A tyrosine on a helix of the target, a turn away from a threonine and a leucine, marked a site otherwise rich in glutamines and acidic residues. The target was a co-chaperone DjlA N-terminal domain-containing protein from Gammaproteobacteria, and the binder was an antibody Fv. All structures and outcomes described here were model predictions, not experimental results.

Target sequence: MFESLKHWLETLDKESQLFEHTDSEVIHVALASLLYHVISVDGIENNREKREFKLIMANEFHLSEQQIMTLYVYVKNLKSDLQSDLLTVNSYLKDNPNLRMTLMSKLNQLIGVDGVNNEELNIFYQAMKVIFPDVAKQLTDR

Starting design: VH: QVQLVQSGAEVKKPGASVKVSCKASGYTSTLDIVHWVRQAPGQGLEWMGYILPDNPYIKYNEKFKGKATMTSDTSASTAYMELSSLRSDDTAVYYCARQSLGRPGKRNYWGQGTTVTVSS VL: DIVMTQSPSTLSASVGDRVTITCKASQSIKKFLAWYQQKPGKAPKLLISDASKLESGVPSRFSGSGSGTEFTLTISSLQPDDFATYFCQQYEGNSSTFGQGTKLEIK

Structure prediction before any mutation:
């Protein structure tokens, strides 16, 4: 039972760790690419969102600043499909609803840096449809 | 296995330029970065910078900015490093190293080195 | 840039000795330090990554420890093949600086 997307975003845990022990380059790239979709959705990259990207990646994977910034440049030029990135990330969350909530919290953390806009909310909805399909159906009520 | 094969030794006069190549044979990953490292005679290793092979992003050590130019040709699996306005203190062995974006230990390959000698 | 300082610059030892080489970073590099072995005329060979992770094919007499600003490479029982120059490298920062090297010589 959800009231509004903005209220639901406010209930998410912002500091949980998502991928504590994975060393997979696949998930590093997929998460970095997913976060970049949020950063680039309005065509403007800003330093606050880049700083938040660095914090999320460092916390999740214990990567060096060099590794994180190189991933940022890599995924910026990769131009991967949002749906593909979501499916990849979701495959690493399987059978663990707490990790799924943590991912949504990380997306919310990034979305909220410069105030929420409709383009970022659309990415959040697309993520929810992949990660929490039952919740997404309830929100659309169709 | 990946092997990095660098171009052969070069003898150059001061003021000339040289272009060192580093060709990967075998499977490579687009998640690799290519570092260039020099070693002057009797000296330690000095990092010159890196390039993403499928990406316009290059990071130079500030010491070598304007001296070194890094490029790549992904269709040939080859990275290049050009040194301009050569001086005698550019005499060194130049290594390329291909390393995993994620961790150095996951993929870490070095070329055999290219000796560049600058003398009159 | 992060400055890496190795000590000692030269180390004389005998086969069977336990030797240690240290690297100090000018600022925290967390665990992002690698150790390399280099023999004359050869490219460096990676021994240890992430301060303590032994690379495949490297003998178990090699070990690494440390975090933050101080790091140690240890060879528990020196073998003839171990006489070489050793370098540390940091990869925390946006550059990948090396220590100046430690030459391990036969006594």
């Amino acid at each position: 039972m959800f009231e509004s997307l903005k209220h639901w975003l406010e209930t998410l845990d912002k500091e949980s760790q998502l991928f504590e022990h994975t060393d997979s380059e696949v998930i590093h790239v997929a998460l970095a690419s997913l976060l970049y979709h949020v950063i680039s959705v309005d065509g403007i990259e800003n330093n606050r969102e880049k700083r938040e990207f660095k914090l999320i990646m460092a916390n999740e994977f214990h990567l060096s600043e060099q590794q994180i910034m190189t991933l940022y440049v890599y995924v910026k030029n990769l131009k991967s499909d949002l749906q593909s990135d979501l499916l990849t990330v979701n495959s690493y969350l399987k059978d663990n609803p707490n990790l799924r909530m943590t991912l949504m919290s990380k997306l919310n953390q990034l979305i909220g840096v410069d105030g929420v806009n409709n383009e970022e909310l659309n990415i959040f909805y697309q993520a929810m449809k992949v990660i929490f399909p039952d919740v997404a159906k309830q929100l659309t009520d169709r | 296995q990946v092997q990095l094969v660098q171009s052969g030794a070069e003898v150059k006069k001061p003021g000339a330029s040289v272009k060192v190549s580093c060709k990967a044979s075998g499977y490579t990953s687009t998640l690799d970065i290519v570092h260039w490292v020099r070693q002057a005679p009797g000296q330690g290793l000095e990092w010159m910078g890196y390039i993403l092979p499928d990406n316009p992003y290059i990071k130079y050590n500030e010491k070598f900015k304007g001296k070194a130019t890094m490029t790549s040709d992904t269709s040939a699996s080859t990275a290049y490093m050009e040194l301009s306005s050569l001086r005698s203190d550019d005499t060194a062995v130049y290594y390329c190293a291909r390393q995993s974006l994620g961790r150095p230990g996951k993929r870490n390959y070095w070329g055999q080195g290219t000796t560049v000698t600058v003398s009159s | 840039d992060i400055v890496m300082t190795q000590s000692p610059s030269t180390l004389s030892a005998s086969v069977g000795d336990r030797v240690t080489i240290t690297c100090k970073a000018s600022q925290s590099i967390k665990k992002f330090l690698a150790w390399y072995q280099q023999k004359p005329g050869k490219a460096p060979k990676l021994l240890i990554s992430d301060a303590s992770k032994l690379e495949s094919g490297v003998p178990s007499r090699f070990s690494g420890s440390g975090s933050g600003t101080e790091f140690t490479l240890t060879i528990s029982s020196l073998q003839p093949d171990d006489f070489a120059t050793y370098f540390c490298q940091q990869y925390e920062g946006n550059s990948s600086t090396f220590g100046q090297g430690t030459k391990l010589e036969i006594k």

Residues were numbered sequentially along each chain, not by an antibody scheme. Binder residues carry the prefix VH or VL. Each round was compared with the baseline, the best design up to that point.

Round 1 introduced VH Arg103Pro/Arg107Lys in CDR-H3. VH Arg103 had rested against target Asp23 in a salt bridge, and VH Arg107 had paired with target Glu25. Against the target, the variant was predicted to perform far worse than the baseline. It could not be placed reliably, so its contacts were unknown. Disturbing both charge pairs together may have been costly, but the replacements were not separated.

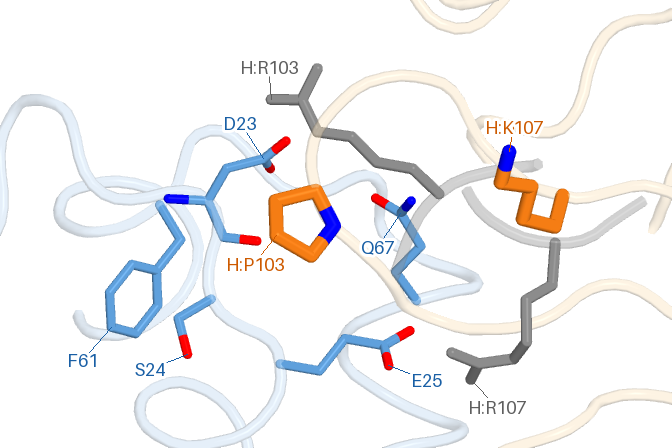
VH Arg103Pro/Arg107Lys laid onto the earlier pose near target Asp23, Ser24 and Glu25, with old side chains gray, new ones orange and target residues blue. Throughout, dashed lines are the polar contacts of just the one model drawn; the description keeps to bonds found in a majority of the models.

Round 2 tested VL Glu92Tyr in CDR-L3, where the glutamate had made backbone-to-backbone hydrogen bonds with target Glu65 and Gln66. Judged against the baseline, the replacement conferred greatly diminished predicted binding. No dependable complex emerged. Backbone contacts did not directly explain a side-chain effect, although a bulky ring might have displaced the loop.

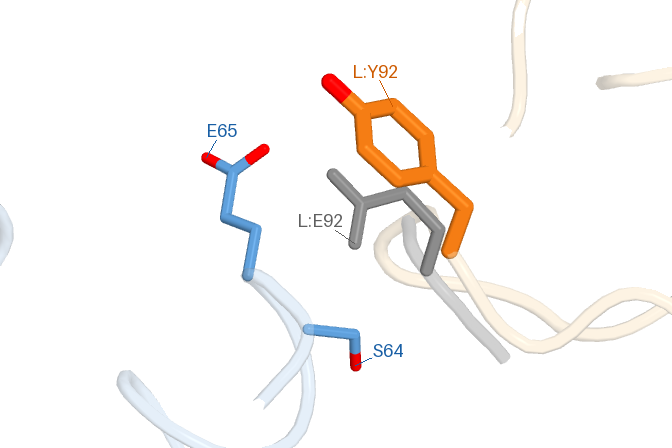
VL Glu92Tyr beside target Ser64 and Glu65.

Round 3 made VL Gly93Asp, at a glycine whose backbone had hydrogen-bonded to target Gln66. As a result, predicted affinity toward the target was reduced, and the binding geometry became uncertain. Glycine allows backbone angles that other residues adopt less readily, so aspartate may have strained the turn.

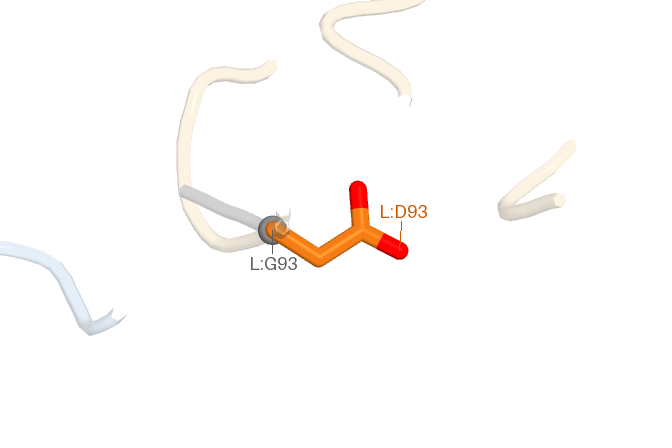
VL Gly93Asp, with no target residue near enough to be drawn.

Round 4 combined VH Leu31Asp/Leu52Val. VH Leu31 in CDR-H1 had lain against target Glu25, Val29 and Tyr74, while VH Leu52 in CDR-H2 had grazed target Thr70 and Tyr74. With these replacements, the Fv ranked below the baseline as a predicted binder. Its contacts could not be assigned. A carboxylate plausibly suited neither the nonpolar surface nor the charge of target Glu25, though the shorter valine may also have contributed.

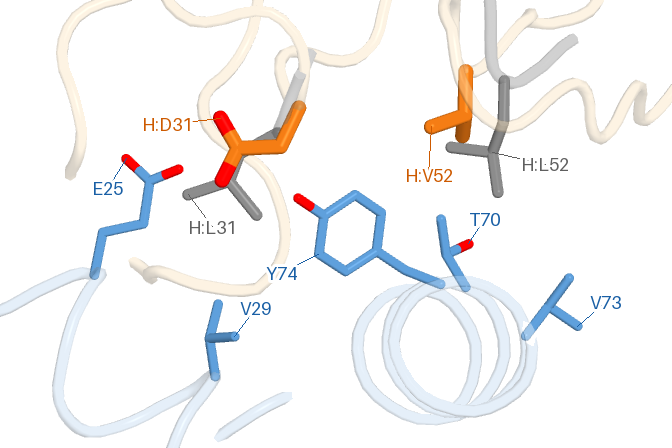
VH Leu31Asp/Leu52Val with target Glu25, Val29, Thr70, Val73 and Tyr74.

Round 5 examined VH Leu101Asp in CDR-H3, where leucine had sat against target Thr70, Leu71 and Tyr74. The variant was compared with the baseline, and its computed binding was judged far worse. The model settled on no trustworthy arrangement. Aspartate probably gave up hydrophobic packing and would have had to shed water with no positive partner on this patch.

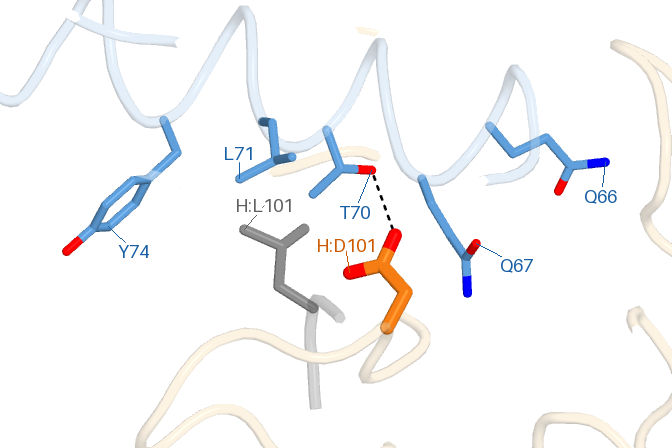
VH Leu101Asp among target Gln66, Gln67, Thr70, Leu71 and Tyr74.

Round 6 paired VH Asn55Pro/VL Glu92Tyr. The CDR-H2 asparagine had contacted target Asn77, and the glutamate had bonded through its backbone to target Glu65 and Gln66. Under these replacements, predicted affinity went down sharply, and the Fv's position was unresolved. The tyrosine alone had caused a large loss in round 2, so little could be concluded about the proline. The starting design remained the baseline.

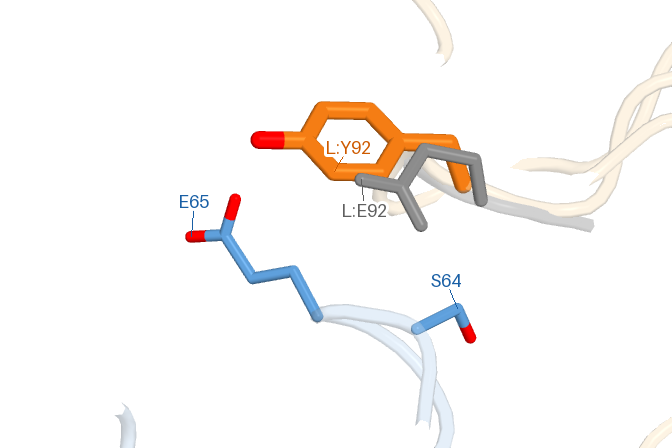
VL Glu92Tyr from round 6, next to target Ser64 and Glu65.

Round 7 introduced VH Asn55Ala/Arg103Pro, replacing the asparagine that met target Asn77 and the arginine salt-bridged to target Asp23. Against the target, this variant was predicted to perform better than the baseline, and both replacements were carried forward. VH Ala55 only brushed target Val73 and Asn77, and VH Pro103 lightly touched target Asp23, His28 and Gln67. Elsewhere, VH Ile33 came to rest on target Thr70, and the VL Asn94 backbone took over from VL Ser96 in hydrogen bonding to target Gln66.

The faint new contacts at the replaced positions did not explain the gain, which may have reflected a stiffer CDR-H3 or slightly altered seating. Neither replacement could be credited alone. The salt bridge to target Asp23 was dispensable here, however, which cast suspicion on VH Arg107Lys in round 1.

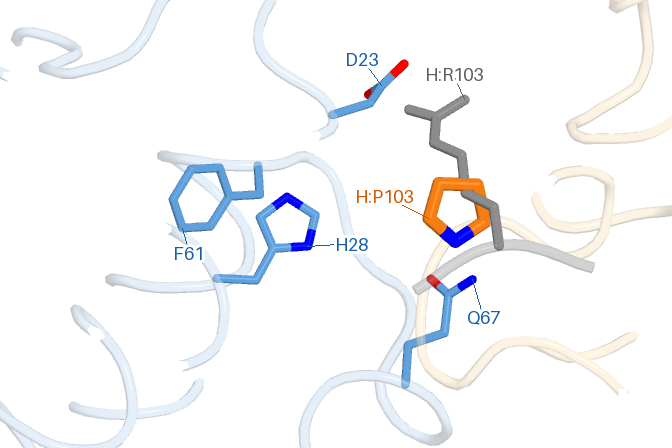
VH Arg103Pro with target Asp23, His28, Phe61 and Gln67.

Round 8 tested VH Leu31Trp/VL Phe32Tyr. The leucine had contacted target Glu25, Val29 and Tyr74, and the CDR-L1 phenylalanine had lain along the target loop of His62, Leu63 and Ser64. Judged against the baseline, the pair conferred much weaker modelled binding. No reliable interface was obtained. Both side chains grew, so crowding at either site was a possible cause.

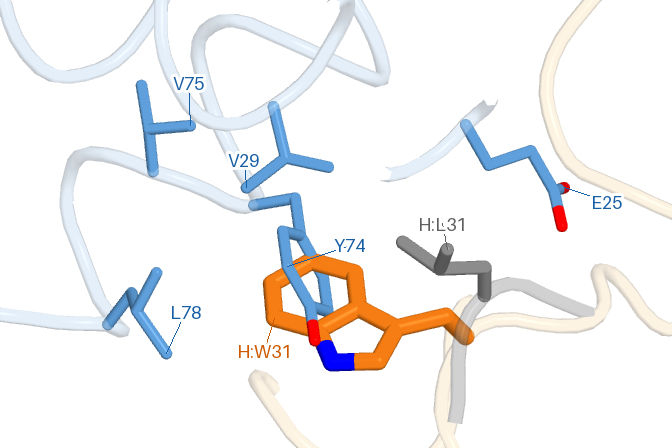
VH Leu31Trp laid onto the earlier pose near target Glu25, Val29, Tyr74, Val75 and Leu78.

Round 9 made VL Phe32Leu/Asn94Asp. The phenylalanine had covered target His62 to Ser64, and the asparagine backbone had bonded to target Gln66. As a result, much predicted affinity was lost, and the new contacts could not be established. Leucine lacked the flat aromatic face, and aspartate brought negative charge toward an already acidic site. Either could have been responsible.

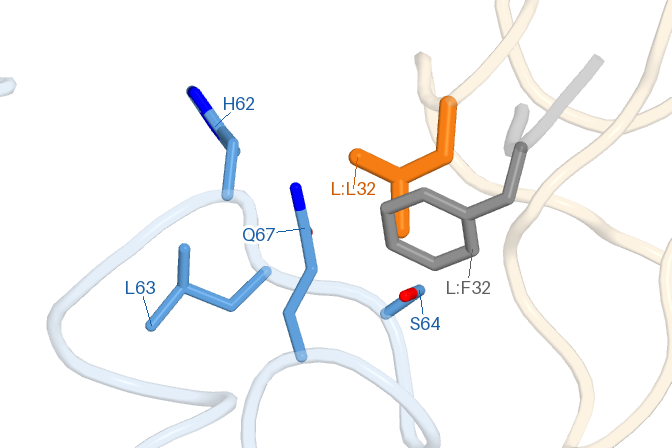
VL Phe32Leu beside target His62, Leu63, Ser64 and Gln67.

Round 10 combined VH Ile33Val/Pro104Asn. The isoleucine had leaned on target Thr70, whereas the proline had scarcely reached target Gln67. With this pair, the Fv ranked far below the baseline in predicted binding, and its placement was uncertain. Trimming a packing side chain, loosening CDR-H3, or both may have accounted for the drop.

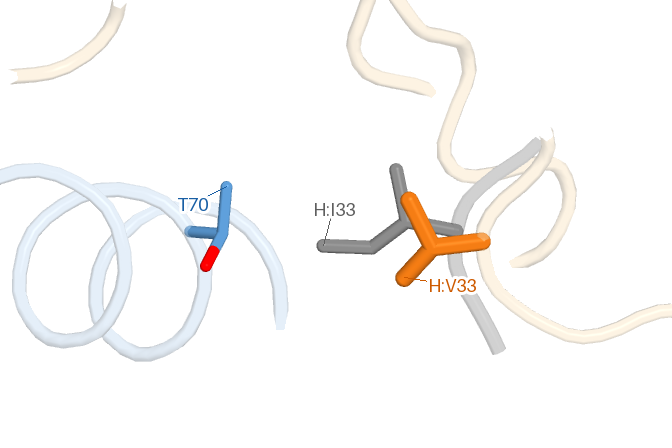
VH Ile33Val laid onto the earlier pose beside target Thr70.

Round 11 examined VH Lys106Tyr/VL Phe32Tyr. The lysine had rested against target Glu25, and the phenylalanine against target His62 to Ser64. When the variant was set against the baseline, its computed binding was judged far worse. It gave no credible docking geometry. Every variant altering VL Phe32 had fared badly, suggesting a preference for the unmodified ring, but each carried another replacement. Here, removing a positive charge near target Glu25 was also a plausible cause.

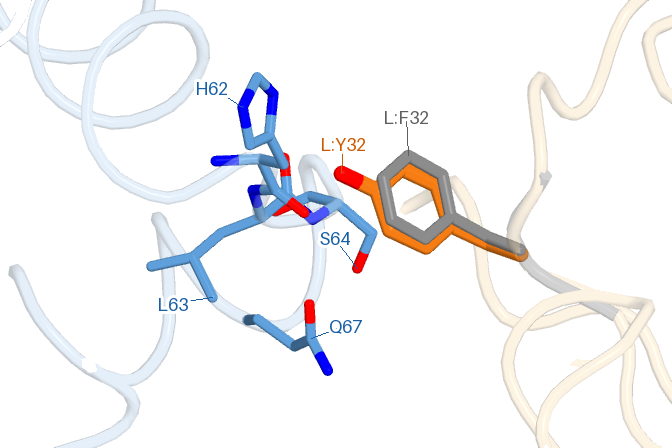
VL Phe32Tyr laid onto the earlier pose with target His62, Leu63, Ser64 and Gln67.

Round 12 applied VH Leu101Ile to the baseline from round 7, in which the leucine touched target Thr70, Leu71 and Tyr74. Under this replacement, predicted affinity went up, and the variant became the baseline. Isoleucine kept the same partners. VH Thr30 gained packing against target Tyr74, as did VH Pro103 against target Asp23 and His28, while the backbone bond from VL Glu92 to target Glu65 disappeared. Unlike aspartate, isoleucine preserved the nonpolar contact, and its branching near the backbone may have seated the loop more favorably.

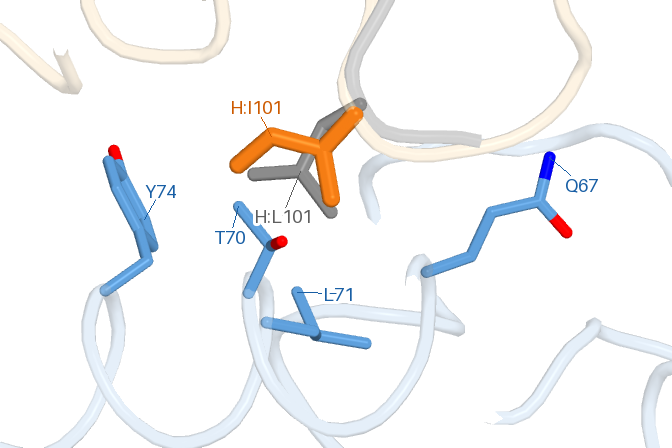
VH Leu101Ile among target Gln67, Thr70, Leu71 and Tyr74.

Round 13 introduced VH Thr30Lys/Leu52Gly. The threonine had both packed against and hydrogen-bonded to target Tyr74, and the leucine by then lay on target Val73 and Tyr74. Against the target, the variant was predicted to perform far worse than the baseline, and it was not retained. Neither new residue held a steady target contact, the Fv shifted, and VH Ile101 parted from target Tyr74. Together, the replacements appeared to dismantle the cluster around that tyrosine.

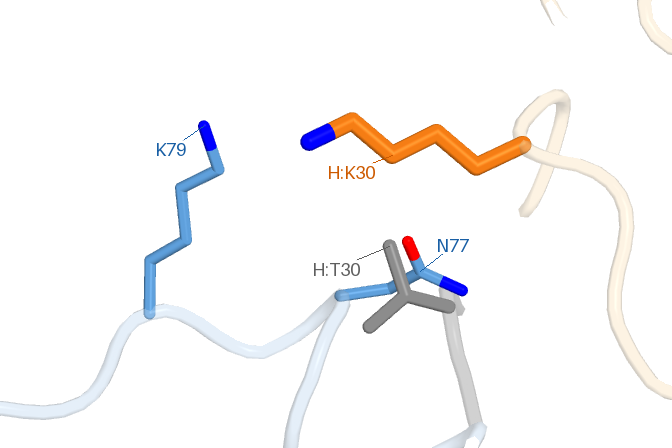
VH Thr30Lys near target Asn77 and Lys79, with the old binder laid onto the new pose.

Round 14 tested VH Ser100Ala/Gly102Leu. In the baseline, the serine only skimmed target Glu25, and the glycine backbone hydrogen-bonded to target Gln67. Judged against that design, the pair conferred improved predicted binding and was kept. VH Ala100 still made only glancing contact with target Glu25, but VH Leu102 nestled against target His28, Leu63, Gln67 and Leu71. VL Glu92 regained backbone bonds to target Glu65 and Gln66, and VL Asn94 reached target Met69.

In exchange, VH Tyr50 lost its hydrogen bond to target Thr70, VH Ile101 its packing with target Tyr74, and VH Pro103 its packing with target His28. Leucine filling space left empty by glycine was a reasonable explanation for the gain, although its effect was not isolated from that of the alanine.

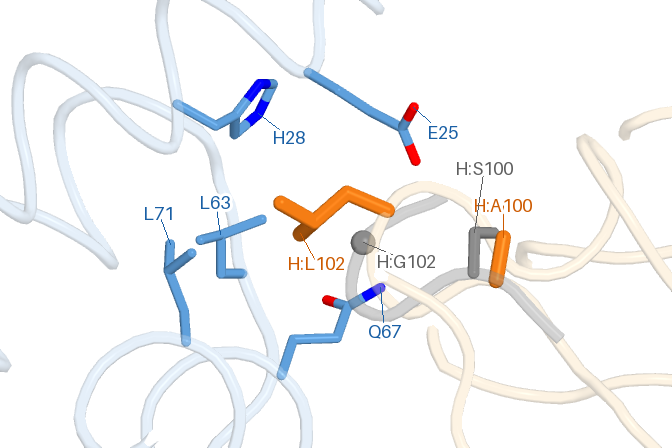
VH Ser100Ala/Gly102Leu with target Glu25, His28, Leu63, Gln67 and Leu71.

The best design of the series was that of round 14. It carried VH Asn55Ala/Ser100Ala/Leu101Ile/Gly102Leu/Arg103Pro with VL unchanged, ranked far above the start in predicted binding, and had a confidently modelled interface.

Final design: VH: QVQLVQSGAEVKKPGASVKVSCKASGYTSTLDIVHWVRQAPGQGLEWMGYILPDAPYIKYNEKFKGKATMTSDTSASTAYMELSSLRSDDTAVYYCARQAILPPGKRNYWGQGTTVTVSS VL: DIVMTQSPSTLSASVGDRVTITCKASQSIKKFLAWYQQKPGKAPKLLISDASKLESGVPSRFSGSGSGTEFTLTISSLQPDDFATYFCQQYEGNSSTFGQGTKLEIK

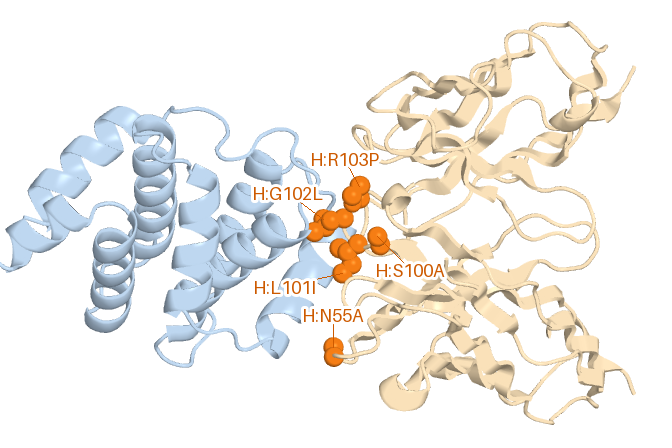
The whole final complex, with the target pale blue, the binder pale orange and side chains that differ from the start as orange spheres.

Overall, the predictions favored nonpolar coverage of the target helix from Gln67 to Tyr74. VH Ile101 and Leu102 supplied it from CDR-H3, with VH Ile33 and Tyr50 on target Thr70, VH Tyr57 on target Val73, and VH Thr30, Leu31 and Leu52 around target Tyr74. The favored designs kept the positive VH Lys106 and Arg107 beside target Glu25, whereas proline sufficed at VH 103 opposite target Asp23. They also kept VL Phe32 on the target loop and a CDR-L3 backbone able to bond to target Ser64, Glu65 and Gln66.

The clearest things to avoid were aspartate at VH 101 or VL 93 and tyrosine at VL 92. On the weaker evidence of paired replacements, the predictions also disfavored charge or extra bulk at VH 31, smaller side chains at VH 33 and 52, changes to VL Phe32, and disturbance of the residues facing target Glu25 and Tyr74.